The target was a bacterial biotin/lipoyl-binding carrier protein.

Target sequence: MTEVKAELVGNVWKITAKPGDQVAEDDVLMILESMKMEIPVTAPRAGRVSEIRVKETEVVKEGQVLVVLE

Starting antibody Fv, numbered sequentially along each chain: VH: QVQLVQSGAEVKKPGSSVKVSCKASGYTFTSYPMHWVRQAPGQGLEWIGVISIRLDSAAYNQKFKGRATITADKSTSTAYMELSSLRSEDTAVYYCARDPYSTEPGVRNSYVWGQGTLVTVSS VL: QIQLTQSPSSLSASVGDRVTITCSASSSVKYIYWYQQKPGKAPKAWIYKTSKLASGVPSRFSGSGSGTDYTLTISSLQPEDFATYYCQQYNPISSTFGGGTKVEIK

The predicted pose of the binder on its target:
Amino acid sequence: MTEVKAELVGNVWKITAKPGDQVAEDDVLMILESMKMEIPVTAPRAGRVSEIRVKETEVVKEGQVLVVLE
Amino acid sequence: QVQLVQSGAEVKKPGSSVKVSCKASGYTFTSYPMHWVRQAPGQGLEWIGVISIRLDSAAYNQKFKGRATITADKSTSTAYMELSSLRSEDTAVYYCARDPYSTEPGVRNSYVWGQGTLVTVSS
Amino acid sequence: QIQLTQSPSSLSASVGDRVTITCSASSSVKYIYWYQQKPGKAPKAWIYKTSKLASGVPSRFSGSGSGTDYTLTISSLQPEDFATYYCQQYNPISSTFGGGTKVEIK
């Protein structure tokens, strides 16, 4: 089990991953917007997406869990 | 193949401006932010700023406040960095560098740098 | 703004030596990125997210660290490893490089 966390404060602009998806290392899971920049959130390893813990438009904090991989 | 090709060397006088271009090929231009970094002779690397090409939005190193302008032209797949009010300490090689992280689903990330553009500022 | 201090600024070592270079941040960072640069060439991505080798980087290279203290290690120095190595803290809206460590082969 791997928790994918936000690296900085931002809002969730677009979620591209879904629960049940098989992802490869470095696949884009969602895009955050922070200070008018697009911040891709990528898979740290291959795995199946277990959870998406945030919703589009939600503001997230540094260290907040965004995605869980099993 | 992925390439970043920069404009040629320039010699400028103090107080003038320079605009360096960086033409991208071999990938979807809007799917990666573009960074600008410079290196003065015998010195280390210095980050200037970054542009989100899709959003047409740039962020800058505070040191360059008011002097640097980073833009992009989607129709020609070309990024630009303009530096105004040039001084002799702005003499450096200027690099564009593609952000390693794509915003496009399924695309694997990779690091790409331009070849560098020497800008010499002298009287 | 986070400052990165690399140490040493230069070193000279023999082929086969174990070489360690350090990068210290003024405040805690999540990841450090390393670049290799040879004279007259653009920098190349070398290590990303503290410990992951970029494509084509030999396995004799490794990166480690957390918080404020990070290292790049070459387990058995080779002649082609002559270069300057830079650390970087990466924040998509703000970035800082260390001053560099020049590695020379005796």
């Amino acid at each position: 089990m791997t928790e994918v966390k936000a690296e900085l404060v931002g809002n969730v602009w677009k979620i591209t991953a879904k629960p049940g998806d098989q992802v490869a290392e470095d696949d884009v899971l969602m895009i955050l917007e922070s200070m008018k920049m697009e911040i891709p959130v990528t898979a740290p390893r291959a795995g199946r997406v277990s959870e998406i813990r945030v919703k589009e438009t939600e503001v997230v904090k540094e260290g907040q869990v965004l995605v869980v991989l099993e | 193949q992925v390439q970043l090709v920069q404009s040629g060397a320039e010699v400028k006088k103090p107080g003038s401006s320079v605009k360096v271009s960086c033409k991208a090929s071999g990938y979807t231009f809007t799917s990666y932010p573009m960074h600008w970094v410079r290196q003065a002779p015998g010195q280390g690397l210095e980050w200037i700023g970054v542009i989100s090409i899709r959003l047409d939005s740039a962020a800058y190193n505070q040191k360059f406040k008011g002097r640097a302008t980073i833009t992009a032209d989607k129709s020609t797949s070309t990024a630009y960095m303009e530096l105004s009010s040039l001084r002799s300490e702005d003499t450096a090689v200027y690099y564009c560098a593609r952000d390693p992280y794509s915003t496009e689903p399924g695309v694997r990330n990779s690091y790409v740098w331009g070849q560098g553009t020497l800008v010499t500022v002298s009287s | 703004q986070i400052q990165l201090t690399q140490s040493p600024s230069s070193l000279s070592a023999s082929v086969g030596d174990r070489v360690t270079i350090t990068c210290s941040a003024s405040s805690s960072v999540k990841y450090i990125y390393w670049y290799q640069q040879k004279p007259g060439k653009a920098p190349k991505a070398w290590i990303y997210k503290t410990s992951k080798l970029a494509s084509g980087v030999p396995s004799r290279f490794s990166g480690s660290g957390s918080g404020t203290d990070y290292t790049l290690t070459i387990s058995s120095l080779q002649p082609e490893d002559f270069a300057t190595y830079y650390c970087q803290q990466y924040n998509p809206i703000s970035s800082t490089f260390g001053g560099g460590t020049k590695v020379e082969i005796k």

All structures were predicted, and every statement about binding rests on computed scores of their interfaces rather than on measurement.

The first mutant carried VH S57M in CDR-H2, where the serine lay against target K36 and hydrogen-bonded to its backbone. Predicted affinity was lower than for the starting design. The mutant could not be placed on the target with confidence, so its contacts were unknown, although a methionine side chain cannot donate the hydrogen bond that a hydroxyl can.

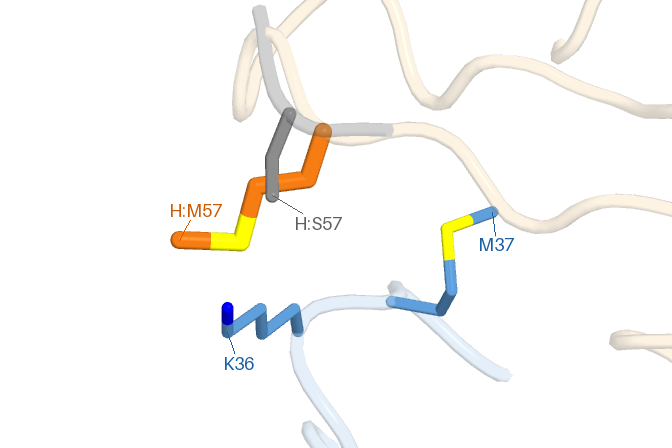
VH S57M beside target K36 and M37, with the old side chain in gray, the new one in orange and target residues in blue. Dashes in these pictures mark polar contacts in a single prediction; the description keeps to bonds found in a majority of the models.

VH E104F replaced a CDR-H3 glutamate that only grazed target V28. Predicted affinity was essentially unchanged, and the starting design was retained. The phenylalanine also made only marginal contact with target V28, while VL K49 gained a hydrogen bond to target T42. This position probably lay too far toward the edge of the interface for its chemistry to matter much.

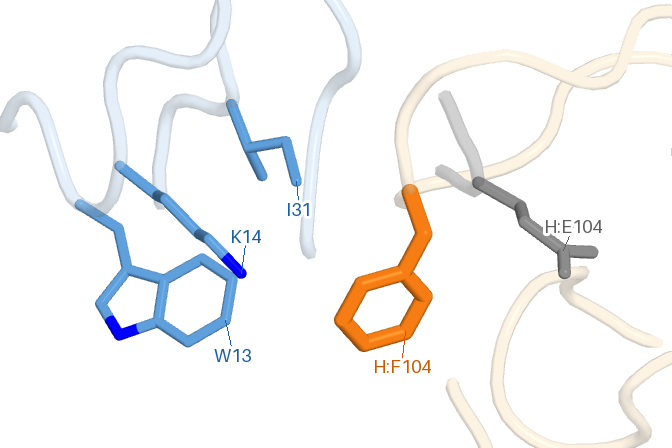
VH E104F with target W13, K14 and I31.

In CDR-L1, VL Y31N changed a tyrosine that had no consistent contact with the target. The mutant was level with the starting design by the score and was not kept. Asparagine found no steady partner either, suggesting that the position contributed little in this design.

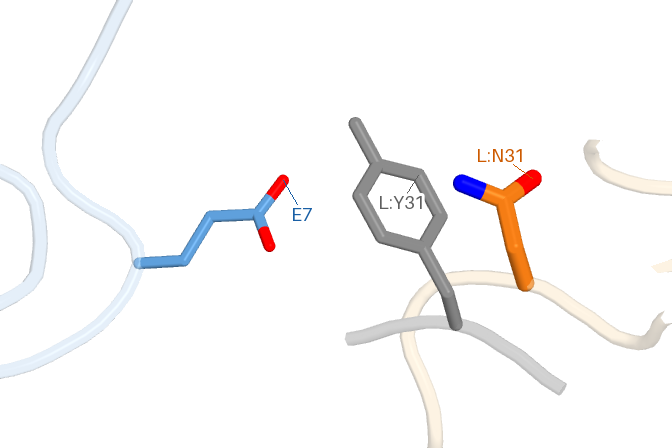
VL Y31N with target E7.

VH S57L put leucine in place of the serine that bonded to the backbone of target K36. This mutant was expected to be a much weaker binder than the starting design. No reliable model of the complex emerged. As with methionine, loss of the hydroxyl and added bulk were plausible causes.

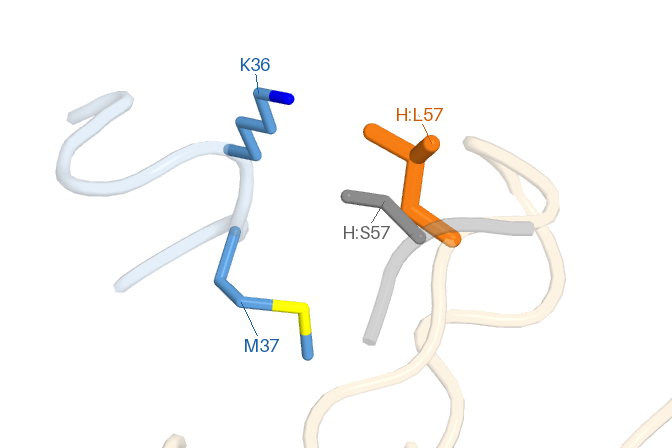
VH S57L with target K36 and M37.

VL I93F altered a CDR-L3 isoleucine that rested on target M35 and M37. Predicted affinity increased, making this the best design so far. The phenylalanine kept both methionine contacts and also reached target L8, S34 and I39. Elsewhere, VL K49 gained a hydrogen bond to target T42, and VH S52 lost contact with target M37. The broad aromatic ring probably covered this largely hydrophobic patch more fully than isoleucine had.

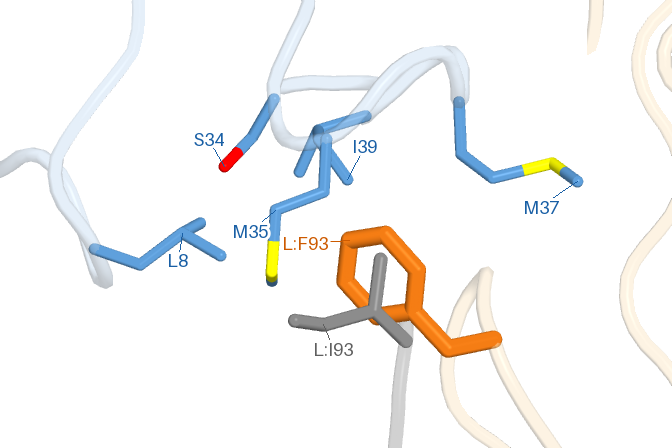
VL I93F with target L8, S34, M35, M37 and I39.

On that background, VH S57V exchanged the serine at target K36 for valine. The result was far inferior by the score, and the mutation was discarded. Its binding arrangement was uncertain. Valine is only modestly larger than serine, but it is branched and nonpolar, which suggested that avoiding a long side chain was not enough at this site.

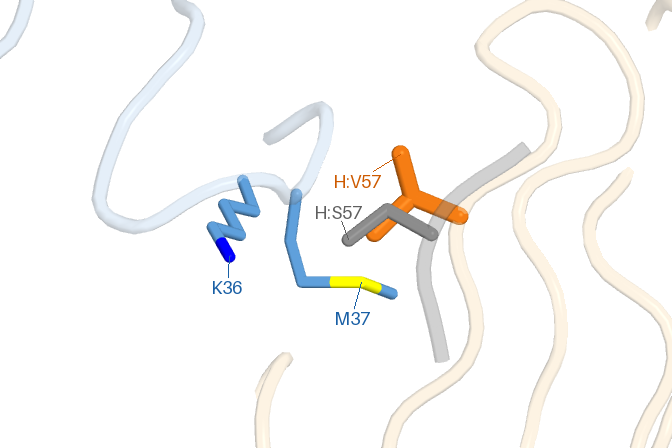
VH S57V with target K36 and M37.

VH P33Q replaced a CDR-H1 proline that made no steady target contact. Predicted affinity increased sharply, and the mutation joined VL I93F in the best design so far. The glutamine lay against target E38 and hydrogen-bonded to its backbone. Contacts also appeared between VH V50 and target M37, VH Y101 and target V28, and VL Y48 and target D26. The amide apparently reached a backbone group on a target strand that proline could not engage, and this may have seated the surrounding loops more closely.

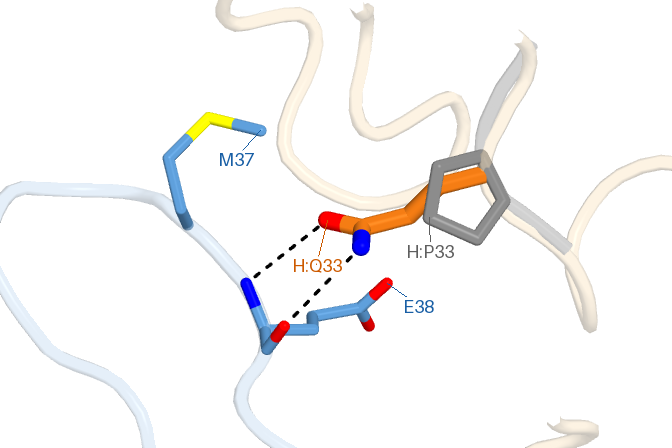
VH P33Q with target M37 and E38.

VH N109Q lengthened a CDR-H3 asparagine that hydrogen-bonded to both the backbone and the side chain of target D26. The mutant was inferior by the score to the best design so far. Glutamine lost those bonds and merely brushed target D26, D27 and V28. Because the amide was preserved, the likely cause was geometry, with the extra methylene moving it out of bonding position.

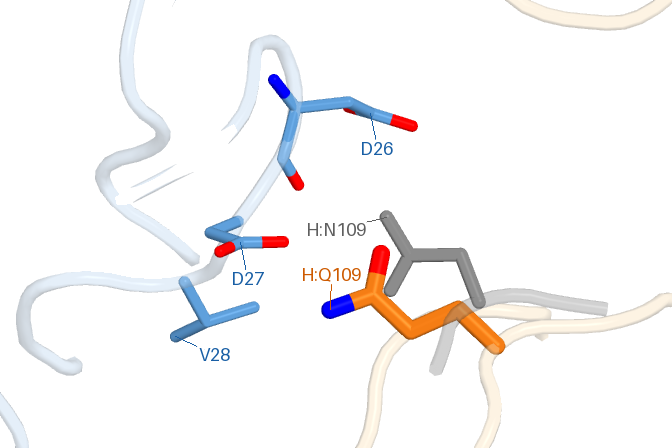
VH N109Q with target D26, D27 and V28.

VH S57R introduced arginine where serine touched target K36 and bonded to its backbone. A large decrease in predicted affinity followed. Arginine still lay against target K36, but it lacked the hydrogen bond and brought a positive charge close to that lysine. Repulsion may have added to the problem shared by all the replacements here, the loss of a small hydroxyl-bearing side chain.

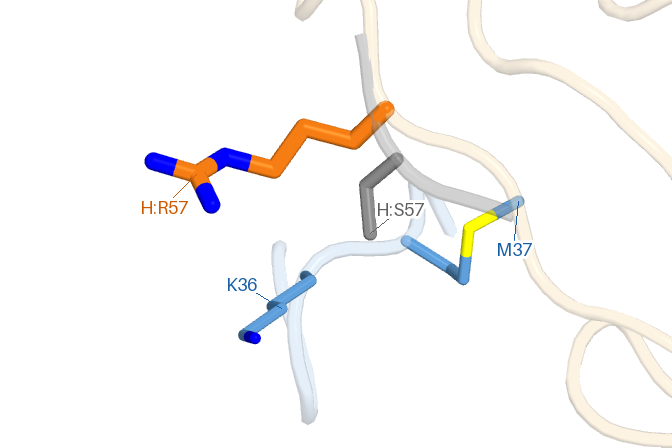
VH S57R with target K36 and M37.

Also in CDR-H2, VH S52I changed a serine that contacted target M37 and hydrogen-bonded to target E38. Predicted affinity was much lower than for the best design so far. The complex was too uncertain for new contacts to be assigned. A bulky, branched side chain may have crowded the target strand while depriving the glutamate of a polar partner.

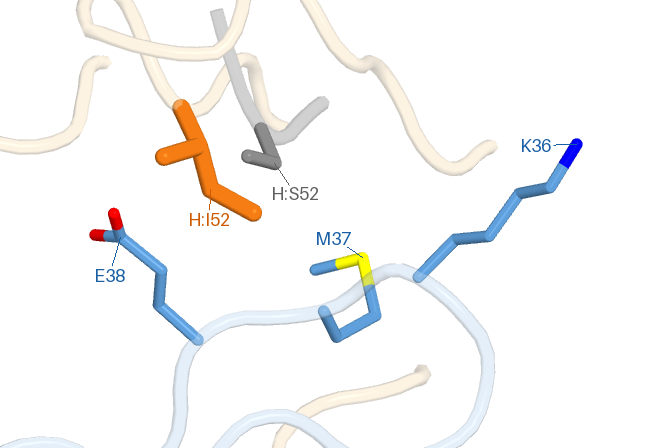
VH S52I with target K36, M37 and E38.

VH V50I enlarged a CDR-H2 valine that sat against target M37. The mutant was expected to be a stronger binder and became the best design so far. Isoleucine contacted the same methionine and gained no new partner. Its additional carbon may have filled the space beside that flexible hydrophobic side chain more snugly, although the contacts alone did not establish this.

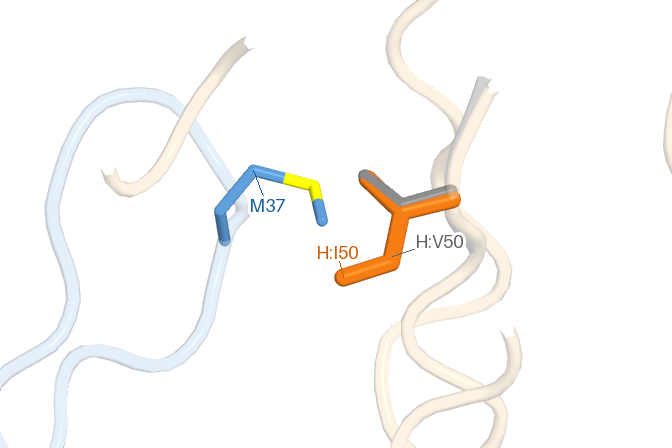
VH V50I with target M37.

VH Y101R replaced a CDR-H3 tyrosine that hydrogen-bonded to target D26 and lay across target D26, V28, P40 and T42. Predicted affinity decreased, so tyrosine stayed. Arginine retained only the contact with target P40. Nearby, VH T103 lost its contact with target W13 and its backbone hydrogen bond to target K14, instead resting on target K14 and T16, and VH P105 lost contact with target T16. Despite the acidic neighbor, this site seemed to suit a flat ring with a hydroxyl better than a flexible cation.

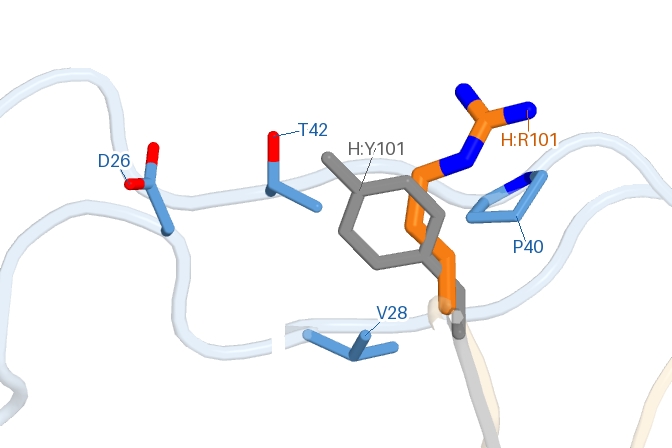
VH Y101R with target D26, V28, P40 and T42.

The next mutant combined VL N91D and VL P92F in CDR-L3. The asparagine had no consistent target contact, and the proline touched target I39. The pair was superior by the score, and both mutations entered the best design so far. VL F92 contacted target P40 as well as I39, whereas VL D91 still had no steady partner; VL K49 lost a contact with target D26. Wider hydrophobic coverage by the ring was a plausible explanation, but neither mutation was tested alone.

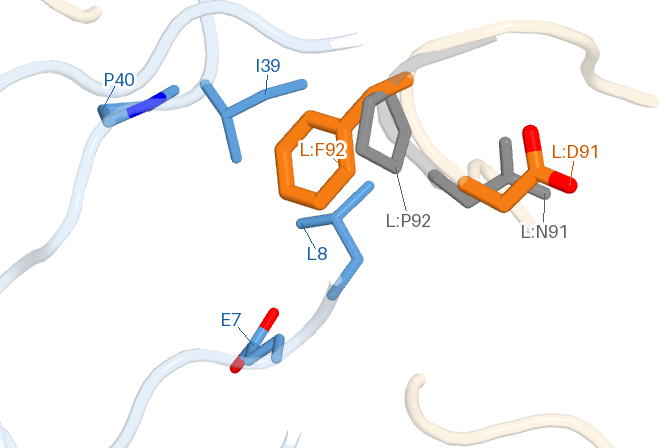
VL N91D and VL P92F with target E7, L8, I39 and P40.

VH S57L was then paired with VL F93M. The serine bonded to the backbone of target K36, and the phenylalanine covered target L8, S34, M35, M37 and I39. Predicted affinity was far lower, and neither mutation was kept. VH L57 touched target K36 without the hydrogen bond, and VL M93 reached only target M35. VH L55 lost contact with target E33 and K36, while VH S52 switched from packing against target E38 to hydrogen bonding with it. Both mutated sites lost interactions, so the decrease could not be apportioned, though VH S57L alone had been very unfavorable earlier.

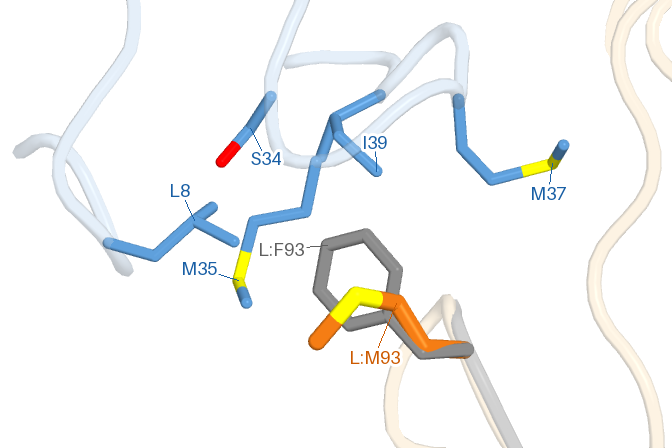
VL F93M with target L8, S34, M35, M37 and I39.

VH I51Y changed a CDR-H2 isoleucine that scarcely reached target M37. The score did not clearly separate this mutant from the best design so far, which was retained. Tyrosine was similarly peripheral, although VH L55 gained a contact with target E38 and VH S52 traded packing on that glutamate for a hydrogen bond. The side chain probably pointed mostly away from the target.

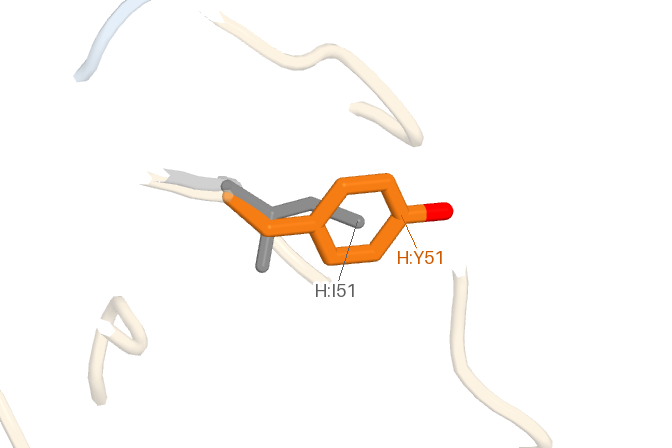
VH I51Y, with no target residue near enough to be drawn.

VH I50A was made together with the framework mutation VL Y48H. The isoleucine had rested on target M37 and the tyrosine on target D26. This combination was expected to be a much weaker binder and was set aside. Both smaller residues made only faint contact with those partners. A new contact between VH A59 and target M37 and a hydrogen bond from VH S52 to target E38 evidently did not compensate. Lost packing at either site, or both, could have been responsible.

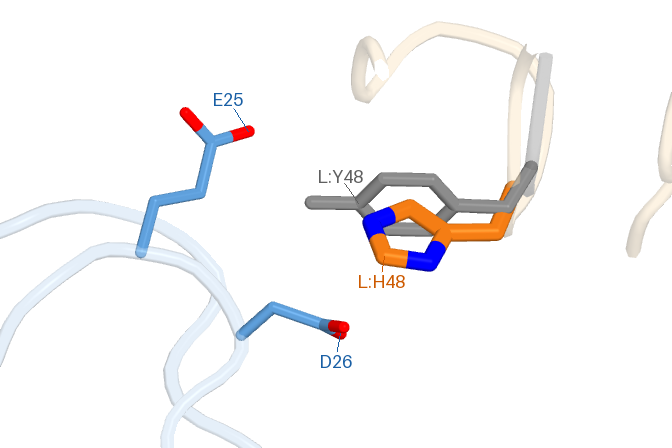
VL Y48H with target E25 and D26.

VL K52E reversed the charge of a CDR-L2 lysine that lay against target E25 and formed a salt bridge with it. Relative to the best design so far, predicted affinity decreased. The glutamate still touched target E25 but placed a negative charge near both target E25 and D26. VH T103 and P105 changed contacts as they had with VH Y101R, and VH S52 gained a hydrogen bond to target E38. Replacing attraction with repulsion at this acidic loop was the most likely cause.

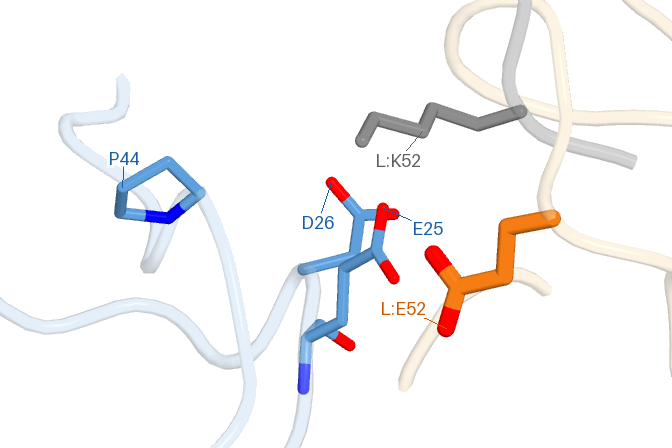
VL K52E with target E25, D26 and P44.

VH T103V replaced a CDR-H3 threonine that contacted target W13 and I31 and made a backbone hydrogen bond to target K14. Predicted affinity stayed about the same, and the mutation was not adopted. Valine lay against target W13, K14 and T16 without that bond. VH S52 gained a hydrogen bond to target E38, whereas VH N109 lost one to target D26; VH R54 and P105 also lost packing against target E38 and T16, respectively. The similar shapes of valine and threonine may have allowed a comparable fit, but the contacts did not fully explain the neutral result.

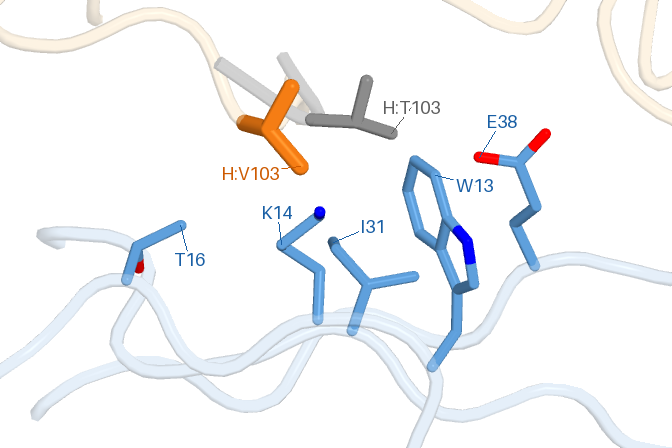
VH T103V with target W13, K14, T16, I31 and E38.

The best design overall carried VH P33Q and V50I together with VL N91D, P92F and I93F. Its interface was modelled with confidence, and its predicted affinity was far higher than that of the starting design.

Final sequence: VH: QVQLVQSGAEVKKPGSSVKVSCKASGYTFTSYQMHWVRQAPGQGLEWIGIISIRLDSAAYNQKFKGRATITADKSTSTAYMELSSLRSEDTAVYYCARDPYSTEPGVRNSYVWGQGTLVTVSS VL: QIQLTQSPSSLSASVGDRVTITCSASSSVKYIYWYQQKPGKAPKAWIYKTSKLASGVPSRFSGSGSGTDYTLTISSLQPEDFATYYCQQYDFFSSTFGGGTKVEIK

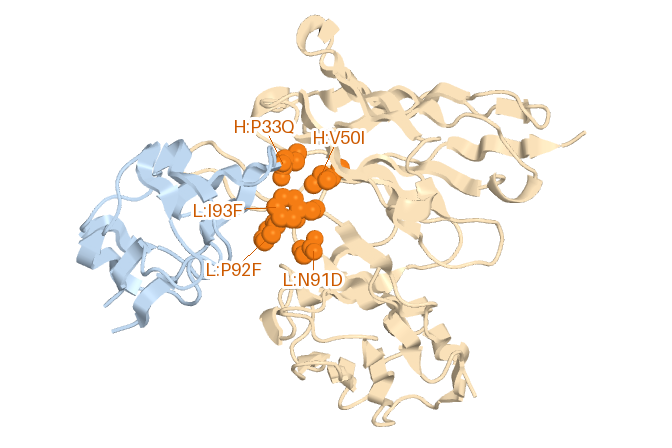
The whole final complex, with the target in pale blue, the binder in pale orange and side chains that differ from the start as orange spheres.

Taken together, the predictions favored a binder that met the target segment from M35 to P40 with both backbone hydrogen bonds and hydrophobic packing. Glutamine at VH 33 and serine at VH 57 bonded to the backbone of target E38 and K36, with a small serine at VH 52 alongside. VH R54, which was never varied, formed salt bridges with target E33 and E38. Isoleucine was preferred at VH 50 against target M37, and phenylalanine at VL 93 over target L8, M35, M37 and I39. Phenylalanine at VL 92, favored in combination with VL D91, extended the coverage to target P40. Around the acidic target residues E25 and D26, the preferred side chains were lysine at VL 52, tyrosine at VH 101 and asparagine at VH 109.

The predictions argued against larger side chains at VH 52 and VH 57, a longer amide at VH 109, arginine at VH 101 and negative charge at VL 52. They also disfavored reduced packing at VH 50, VL 48 and VL 93, though the evidence for VL 48 came only from a paired mutant. The mutations tried at VH 51, VH 103, VH 104 and VL 31 made little difference to predicted affinity.